The target is eS17, a protein of the archaeal small ribosomal subunit. The site is a helical surface bearing aromatic side chains, together with neighbouring loops, one of them acidic.

Target sequence: MPHTRERPLSGVSWMGCVKPSYIKNFAKKLLSTYEGEFTTDFEMNKEKVSAYTNVRNKAIRNRIAGYITRILEQRATLGAGVESNV

Starting nanobody: EVQLVESGGGLVQPGGSLRLSCAASGFTVSKYRHSWVRQAPGKGLEWIGRITLSGNTKYNPSLKSLVTISRDNSKNTLYLQMNSLRAEDTATYYCARFFYLDQFSFEPTMDYWGQGTTVTVSS

Predicted starting complex, target first:
């Protein structure tokens, strides 16, 4: 049996800094993993981050969702034909 | 109790085709994303592809022309169709249910795995 198990809590510290690139990189990973499941609605994206990840810190969750929302708004402004809802 | 059971493995000749099944119980298969993964003897895990809630598929680029993932919701079952099999496709094949994207490792996590079904490709 392959063993893919959750890693112990590591890499994010409340007593340290969350690097600016962390928010960006995790948001991009979410977008690629959950293609077409995020929207330009910030409130819906907050709920989806909570549902699709183990992020439980409100401030970190909101920053991730905000970045996702801004990316998708930029795509909607620049192009047509992007599938918006899932 | 949530369970995934793979079947359909066995011995097959090079160039042959095989369809693997992954029967789900204890949950509705169409409400989760699922992946197929394989492990050749002495090697690490190799991702084959995944299917989303809506039925959209994505594949490992190196395997894309050889595999097809599908789902039959009435039977609560996922399938992996494999074609043009070669000796290097000998492996144990697993299906797994997506749980969440881990905020620390940036890796998808699976909360349930099947026991695997072994495919042996030899003449």
């Amino acid at each position: 049996m392959p063993h893919t198990r959750e890693r112990p809590l590591s890499g994010v510290s409340w007593m340290g800094c969350v690097k600016p690139s962390y928010i960006k990189n995790f948001a991009k990973k979410l977008l690629s993993t959950y293609e077409g499941e995020f929207t330009t609605d910030f409130e819906m994206n907050k709920e989806k981050v909570s549902a699709y990840t183990n992020v439980r810190n409100k401030a970190i969750r909101n920053r991730i969702a905000g970045y996702i929302t801004r990316i998708l708004e930029q795509r909607a402004t620049l192009g047509a034909g992007v599938e918006s809802n899932v | 109790e949530v369970q995934l059971v793979e079947s359909g493995g066995g011995l097959v000749q090079p160039g042959g085709s095989l369809r693997l099944s992954c029967a789900a119980s204890g949950f509705t298969v169409s409400k989760y994303r699922h992946s197929w993964v394989r492990q050749a003897p002495g090697k690490g895990l190799e991702w084959i592809g995944r299917i989303t809630l809506s039925g959209n598929t994505k594949y490992n680029p190196s395997l894309k022309s050889l595999v097809t993932i599908s789902r039959d919701n009435s039977k609560n079952t996922l399938y992996l169709q494999m074609n043009s099999l070669r000796a290097e496709d000998t492996a144990t094949y697993y299906c797994a249910r997506f749980f969440y994207l881990d905020q620390f490792s940036f890796e998808p996590t699976m909360d349930y795995w099947g026991q695997g079904t072994t495919v042996t490709v030899s003449s």

All structures and outcomes here are a model's predictions, and none has been measured. Numbering runs sequentially along each chain, not by an antibody scheme. Each trial makes substitutions in the reference, the best binder so far.

## Trial 1

Is F98W+L101H expected to enhance or reduce affinity? It is expected to reduce it sharply. In CDR3, binder L101 lies against target F26, K29 and L30 and pairs backbones with Y52, while binder F98 grazes target Y34. The variant has no reliable placement. Polar histidine may suit that greasy patch poorly, though the bulkier tryptophan could share the blame.

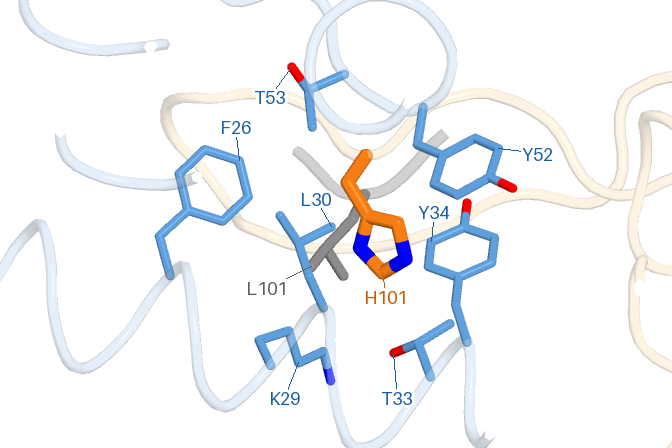
L101H near target F26, K29 and L30, with the old side chain gray, the new one orange and target residues blue. Throughout, dashed lines are the polar contacts of just the one model drawn; the description keeps to bonds found in a majority of the models.

## Trial 2

Would you regret ordering L101F+F104Y? Probably, since predicted binding is far worse. Binder F104 has no lasting contact to lose, so suspicion falls on position 101, where a rigid ring may not fit as leucine does. The model offers no dependable complex to check this against.

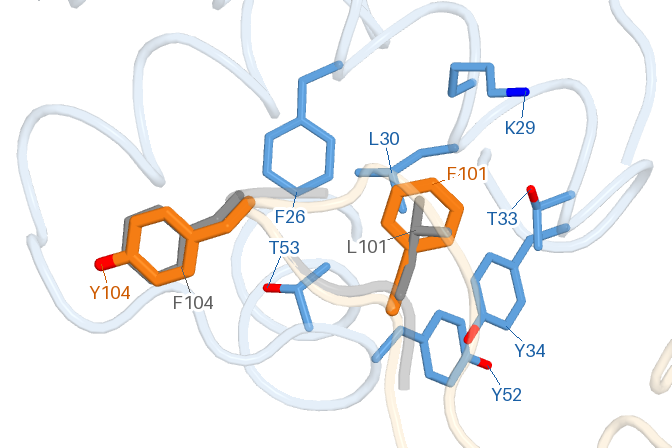
L101F+F104Y with target F26, L30 and Y52.

## Trial 3

Is R50S+L101N+D102A a gain, a loss or neutral for binding? A large predicted loss, with no trustworthy placement. The binder gives up R50's salt bridge to target E35, the hydrophobic leucine at 101, and D102's side chain at its hydrogen bond with target N54. Any of these could matter.

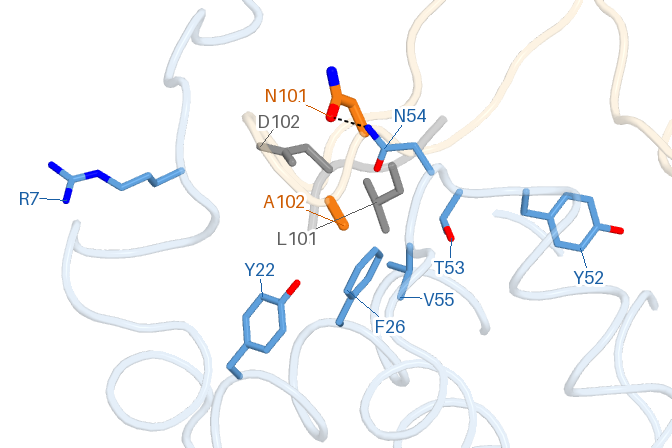
L101N+D102A with target F26, Y52 and N54.

## Trial 4

Does F99A+Q103I+F104Y leave binding unchanged? No, predicted binding rises, and this becomes the reference. Binder I103 loses glutamine's hydrogen bond to the target N54 backbone, but keeps its own backbone bonds and rests against target Y22, F26 and V55. Binder Y104 now reaches target R7, W14 and M15, while binder A99 brushes target Y34.

Better hydrophobic coverage is a plausible cause. However, the whole binder shifts, bringing its L53 onto target Y34 and breaking its K58 salt bridge to target E35, so no single substitution earns the credit.

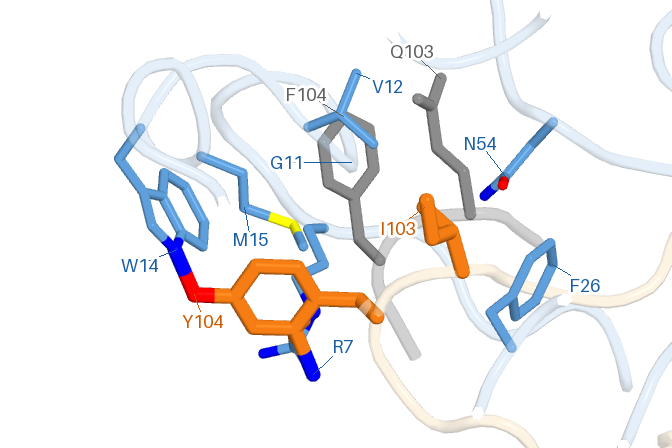
Q103I+F104Y with target W14, M15, F26 and N54.

## Trial 5

How would you rate R33L+Y100I? Strongly beneficial, the model predicts, and it becomes the reference. In CDR1, L33 stays against target T33 and Y34 without arginine's hydrogen bond. Binder I100 extends its packing from target Y52 and T53 to N54.

In CDR2, R50 gains hydrogen bonds to the target backbone at S32 and T33, and binder T52 gains one to target E37. A shorter, uncharged residue at 33 may let this neighbouring loop settle.

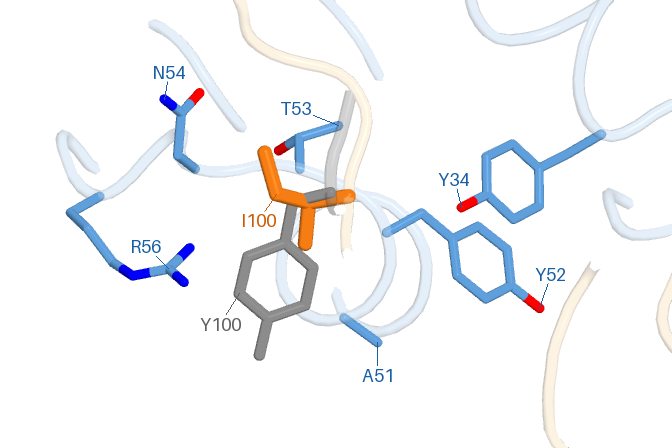
Y100I with target Y52, T53 and N54.

## Trial 6

Should F98M+Y104R enhance or reduce affinity? It is expected to do neither, so the reference stays. Binder M98 keeps contact with target T33 and adds Y34. In this reference, binder Y104 only skims the target, as does its arginine replacement, which may explain why the charge is tolerated.

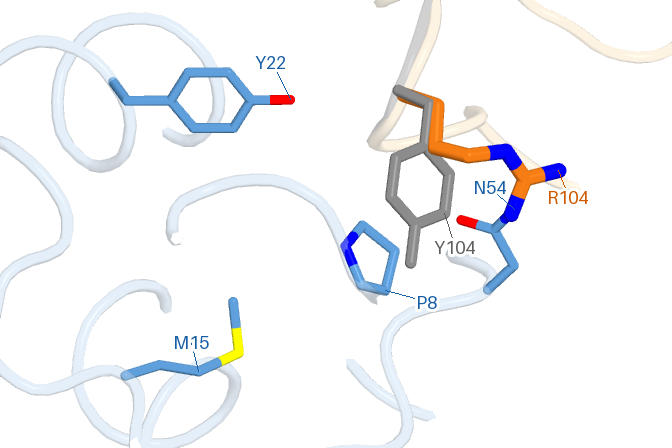
Y104R with target P8, Y22 and N54.

## Trial 7

Is L53I+F106G an order you would regret? Not really: predicted binding is about the same, and the reference stands. Binder I53 keeps its backbone bond to target E37 and trades target Y34 for Y52. Glycine removes the ring that covers target Y22, N25 and F26, but target K29 gains a hydrogen bond to the G106 backbone and a salt bridge to binder E107. These polar contacts may offset the lost packing.

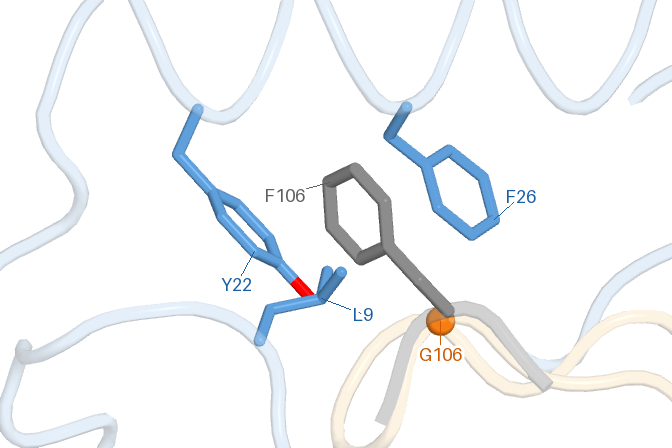
F106G near target Y22 and F26, with the old binder laid onto the new pose.

## Trial 8

Would you label G55I+I100L+L101I a gain, a loss or neutral? A heavy loss in predicted binding, with no convincing complex. Exchanging leucine and isoleucine preserves hydrophobicity but moves the branch point, which could spoil binder position 101's fit against target F26 and L30. Binder G55 has no stable contact, yet replacing glycine could strain CDR2.

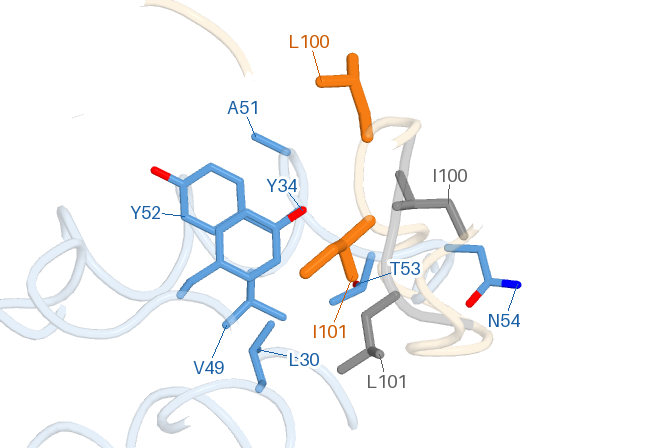
I100L+L101I near target L30, Y52 and T53, with the variant laid onto the earlier design's pose.

## Trial 9

Does L33R+F106P leave binding as it is? No, computed binding falls. Binder R33 regains its bond to the target T33 backbone while binder R50 loses its bonds to target S32 and T33, suggesting that the arginines compete. Binder P106 keeps target F26 but no longer reaches Y22 or N25. New contacts elsewhere, including binder K58's salt bridge to target E35, apparently fail to compensate.

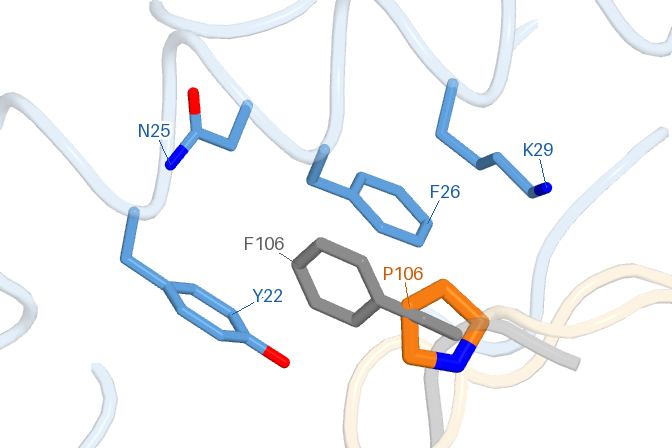
F106P with target Y22, N25 and F26.

## Trial 10

Is N56S+F98P+D102N likely to raise or lower affinity? It is expected to lower it greatly. Binder S56 lets go of target E35, and binder P98 of target T33, although N102 retains the hydrogen bond to target N54. The binder shifts, pulling its L33 off target T33 and Y34. Proline may distort the base of CDR3, but its effect is not isolated.

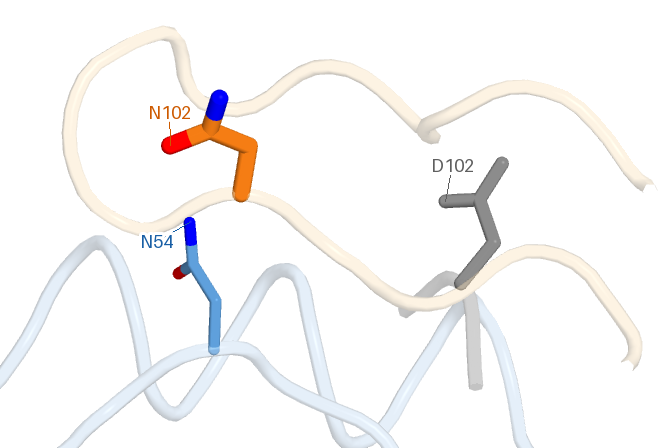
D102N beside target N54, with the old binder laid onto the new pose.

## Trial 11

Would F98V+I100Y enhance or reduce affinity? It is expected to enhance it, and becomes the reference. Binder V98 gives up packing against target T33 and just grazes Y34. The restored binder Y100 lies on target T53 and N54, without isoleucine's contact to Y52. These contacts do not explain the improvement.

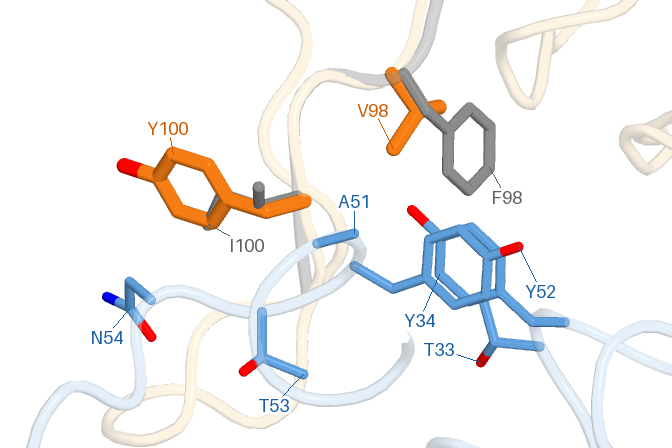
F98V+I100Y with target T33, Y34, T53 and N54.

## Trial 12

Would ordering L33I+N56G bring regret? Probably, as modelled binding weakens. Binder I33 still meets target T33 and Y34, but binder G56 loses asparagine's hydrogen bond to the target E35 backbone. Binder R50's salt bridge to E35 also disappears, so a looser hold on the acidic loop may be responsible.

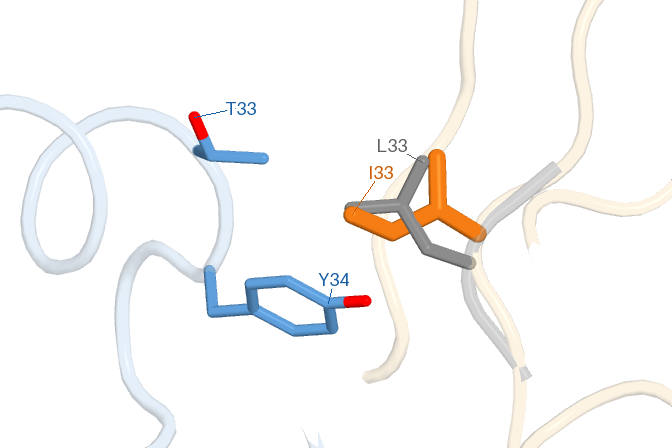
L33I with target T33 and Y34.

## Trial 13

Does L33G+Y100D count as a gain, a loss or neutral? A large loss in computed binding. Binder D100 remains on target T53 and N54 and even forms a salt bridge with target R56. Binder G33, however, has no side chain to cover target T33 and Y34, and CDR2 loses contacts with target S32, Y34 and E35. The new charge pair seems too little to repay this.

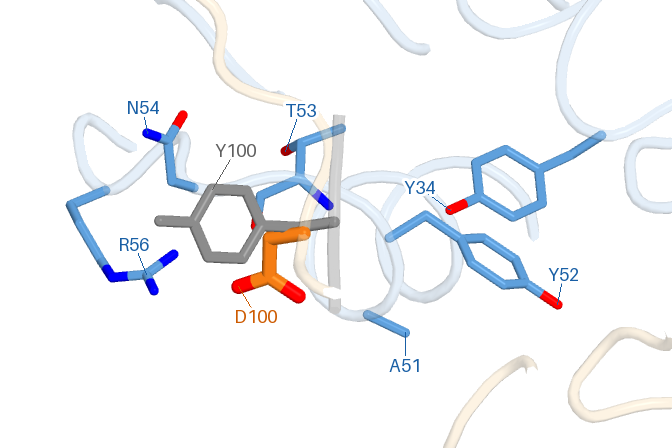
Y100D with target T53, N54 and R56.

## Trial 14

Is binding unchanged by Y100L+L101Y+I103K? No, it is predicted to drop steeply. The binder moves: its Y101 leaves the leucine's patch for target N54, while its L100 takes over contact with target L30. Binder K103 loses isoleucine's hold on target M15, Y22, F26 and V55. A large ring and a charge probably both sit badly on these hydrophobic patches.

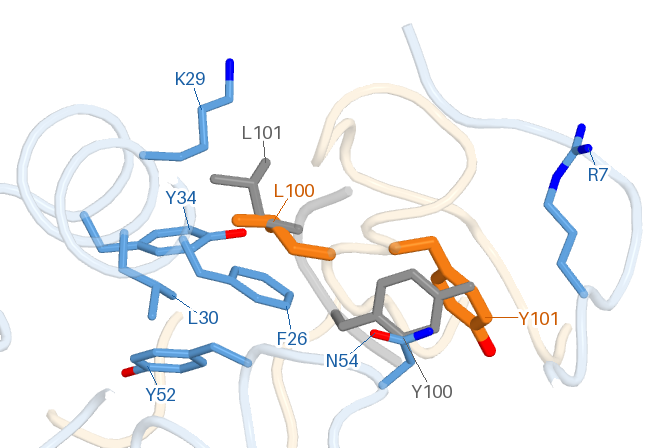
Y100L+L101Y near target F26, L30 and N54, with the old binder laid onto the new pose.

## Trial 15

How does L33K+L53F+Y100M rate? Very harmful to predicted binding, and the model cannot place it reliably. Lysine brings charge to where binder L33 covers target T33 and Y34. Phenylalanine may crowd binder position 53's seat among target Y34, E37 and Y52, and methionine replaces the ring lying on target T53 and N54. Their effects cannot be separated.

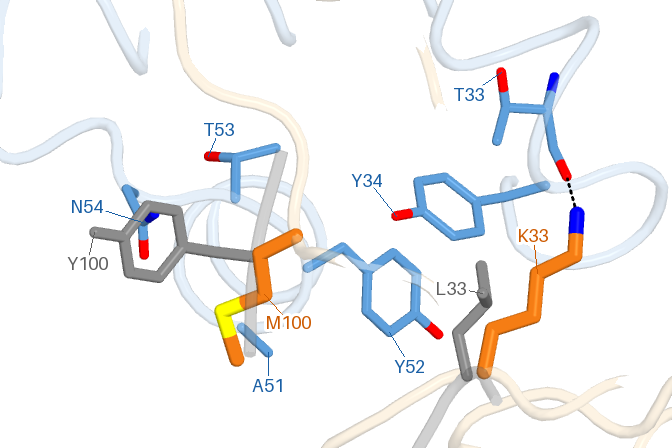
L33K+Y100M with target T33, Y34, T53 and N54.

## Trial 16

Is R50N+N56H expected to strengthen or weaken binding? Neither, by prediction, so the reference is kept. Binder N50 loses arginine's hydrogen bonds and salt bridge, but binder K58 now pairs with target E35, and binder H56 preserves asparagine's contacts with that glutamate. Target E35 seems able to accept another positive partner.

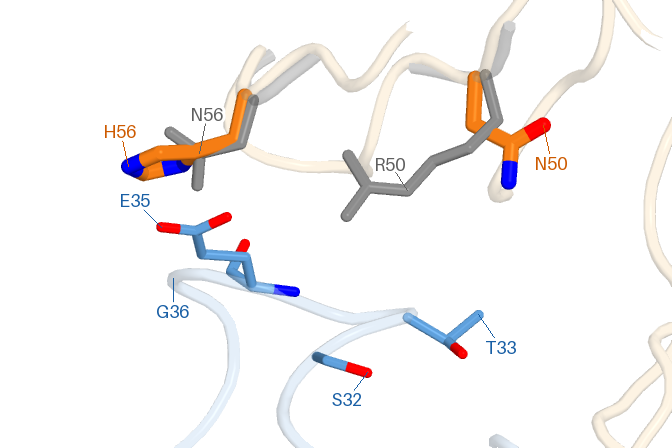
R50N+N56H with target S32, T33 and E35.

## Trial 17

Might you regret ordering R50G+I103P? Probably, because predicted binding gets worse. Binder G50 loses target S32, T33 and E35, this time with no replacement salt bridge. Binder P103 keeps target F26 and V55 but loses M15 and the backbone bond to N54, consistent with proline's lack of an amide hydrogen. Binder D102's bond to target N54 goes too.

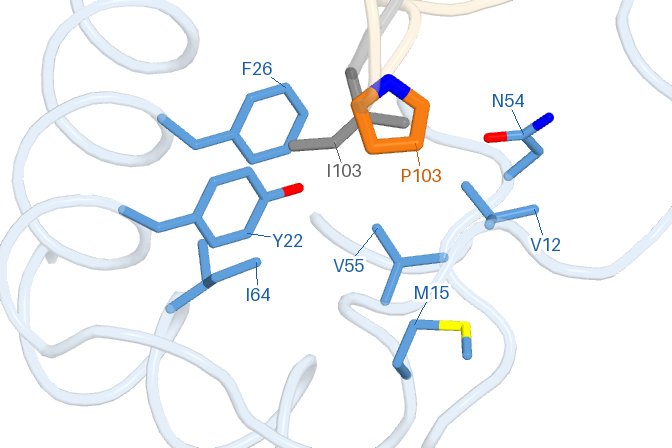
I103P with target M15, Y22, F26, N54 and V55.

## What the target wants

The best design comes from trial 11 and is predicted to bind far better than the start. It carries R33L+F98V+F99A+Q103I+F104Y.

Final sequence: EVQLVESGGGLVQPGGSLRLSCAASGFTVSKYLHSWVRQAPGKGLEWIGRITLSGNTKYNPSLKSLVTISRDNSKNTLYLQMNSLRAEDTATYYCARVAYLDIYSFEPTMDYWGQGTTVTVSS

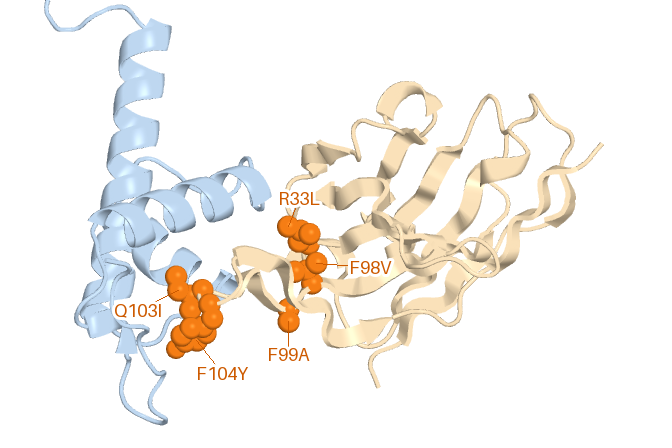
The final complex, with the target pale blue, the binder pale orange and side chains that differ from the start as orange spheres.

The predictions favor a largely hydrophobic CDR3 around target F26, although grouped substitutions make each positional preference an inference. At its centre are leucine at binder 101 and isoleucine at 103, which combine close packing with backbone hydrogen bonds to target Y52, Y22 and N54. Around them, binder Y100 and D102 engage target N54, and binder Y104 reaches target P8, W14 and M15. Binder positions 104 and 106 are aromatic here but appear more forgiving.

The predictions also favor leucine at binder 33 against target T33 and Y34, and a CDR2 that holds the acidic loop. That means hydrogen-bonding side chains at binder 52, 54 and 56, an aliphatic one at 53, and a positive partner such as R50 for target E35.

They argue against replacing binder L101, since every variant that does so fares far worse. They also disfavor charge or glycine at binder 33, lysine or proline at 103, proline at 98 or 106, and very small residues at 56.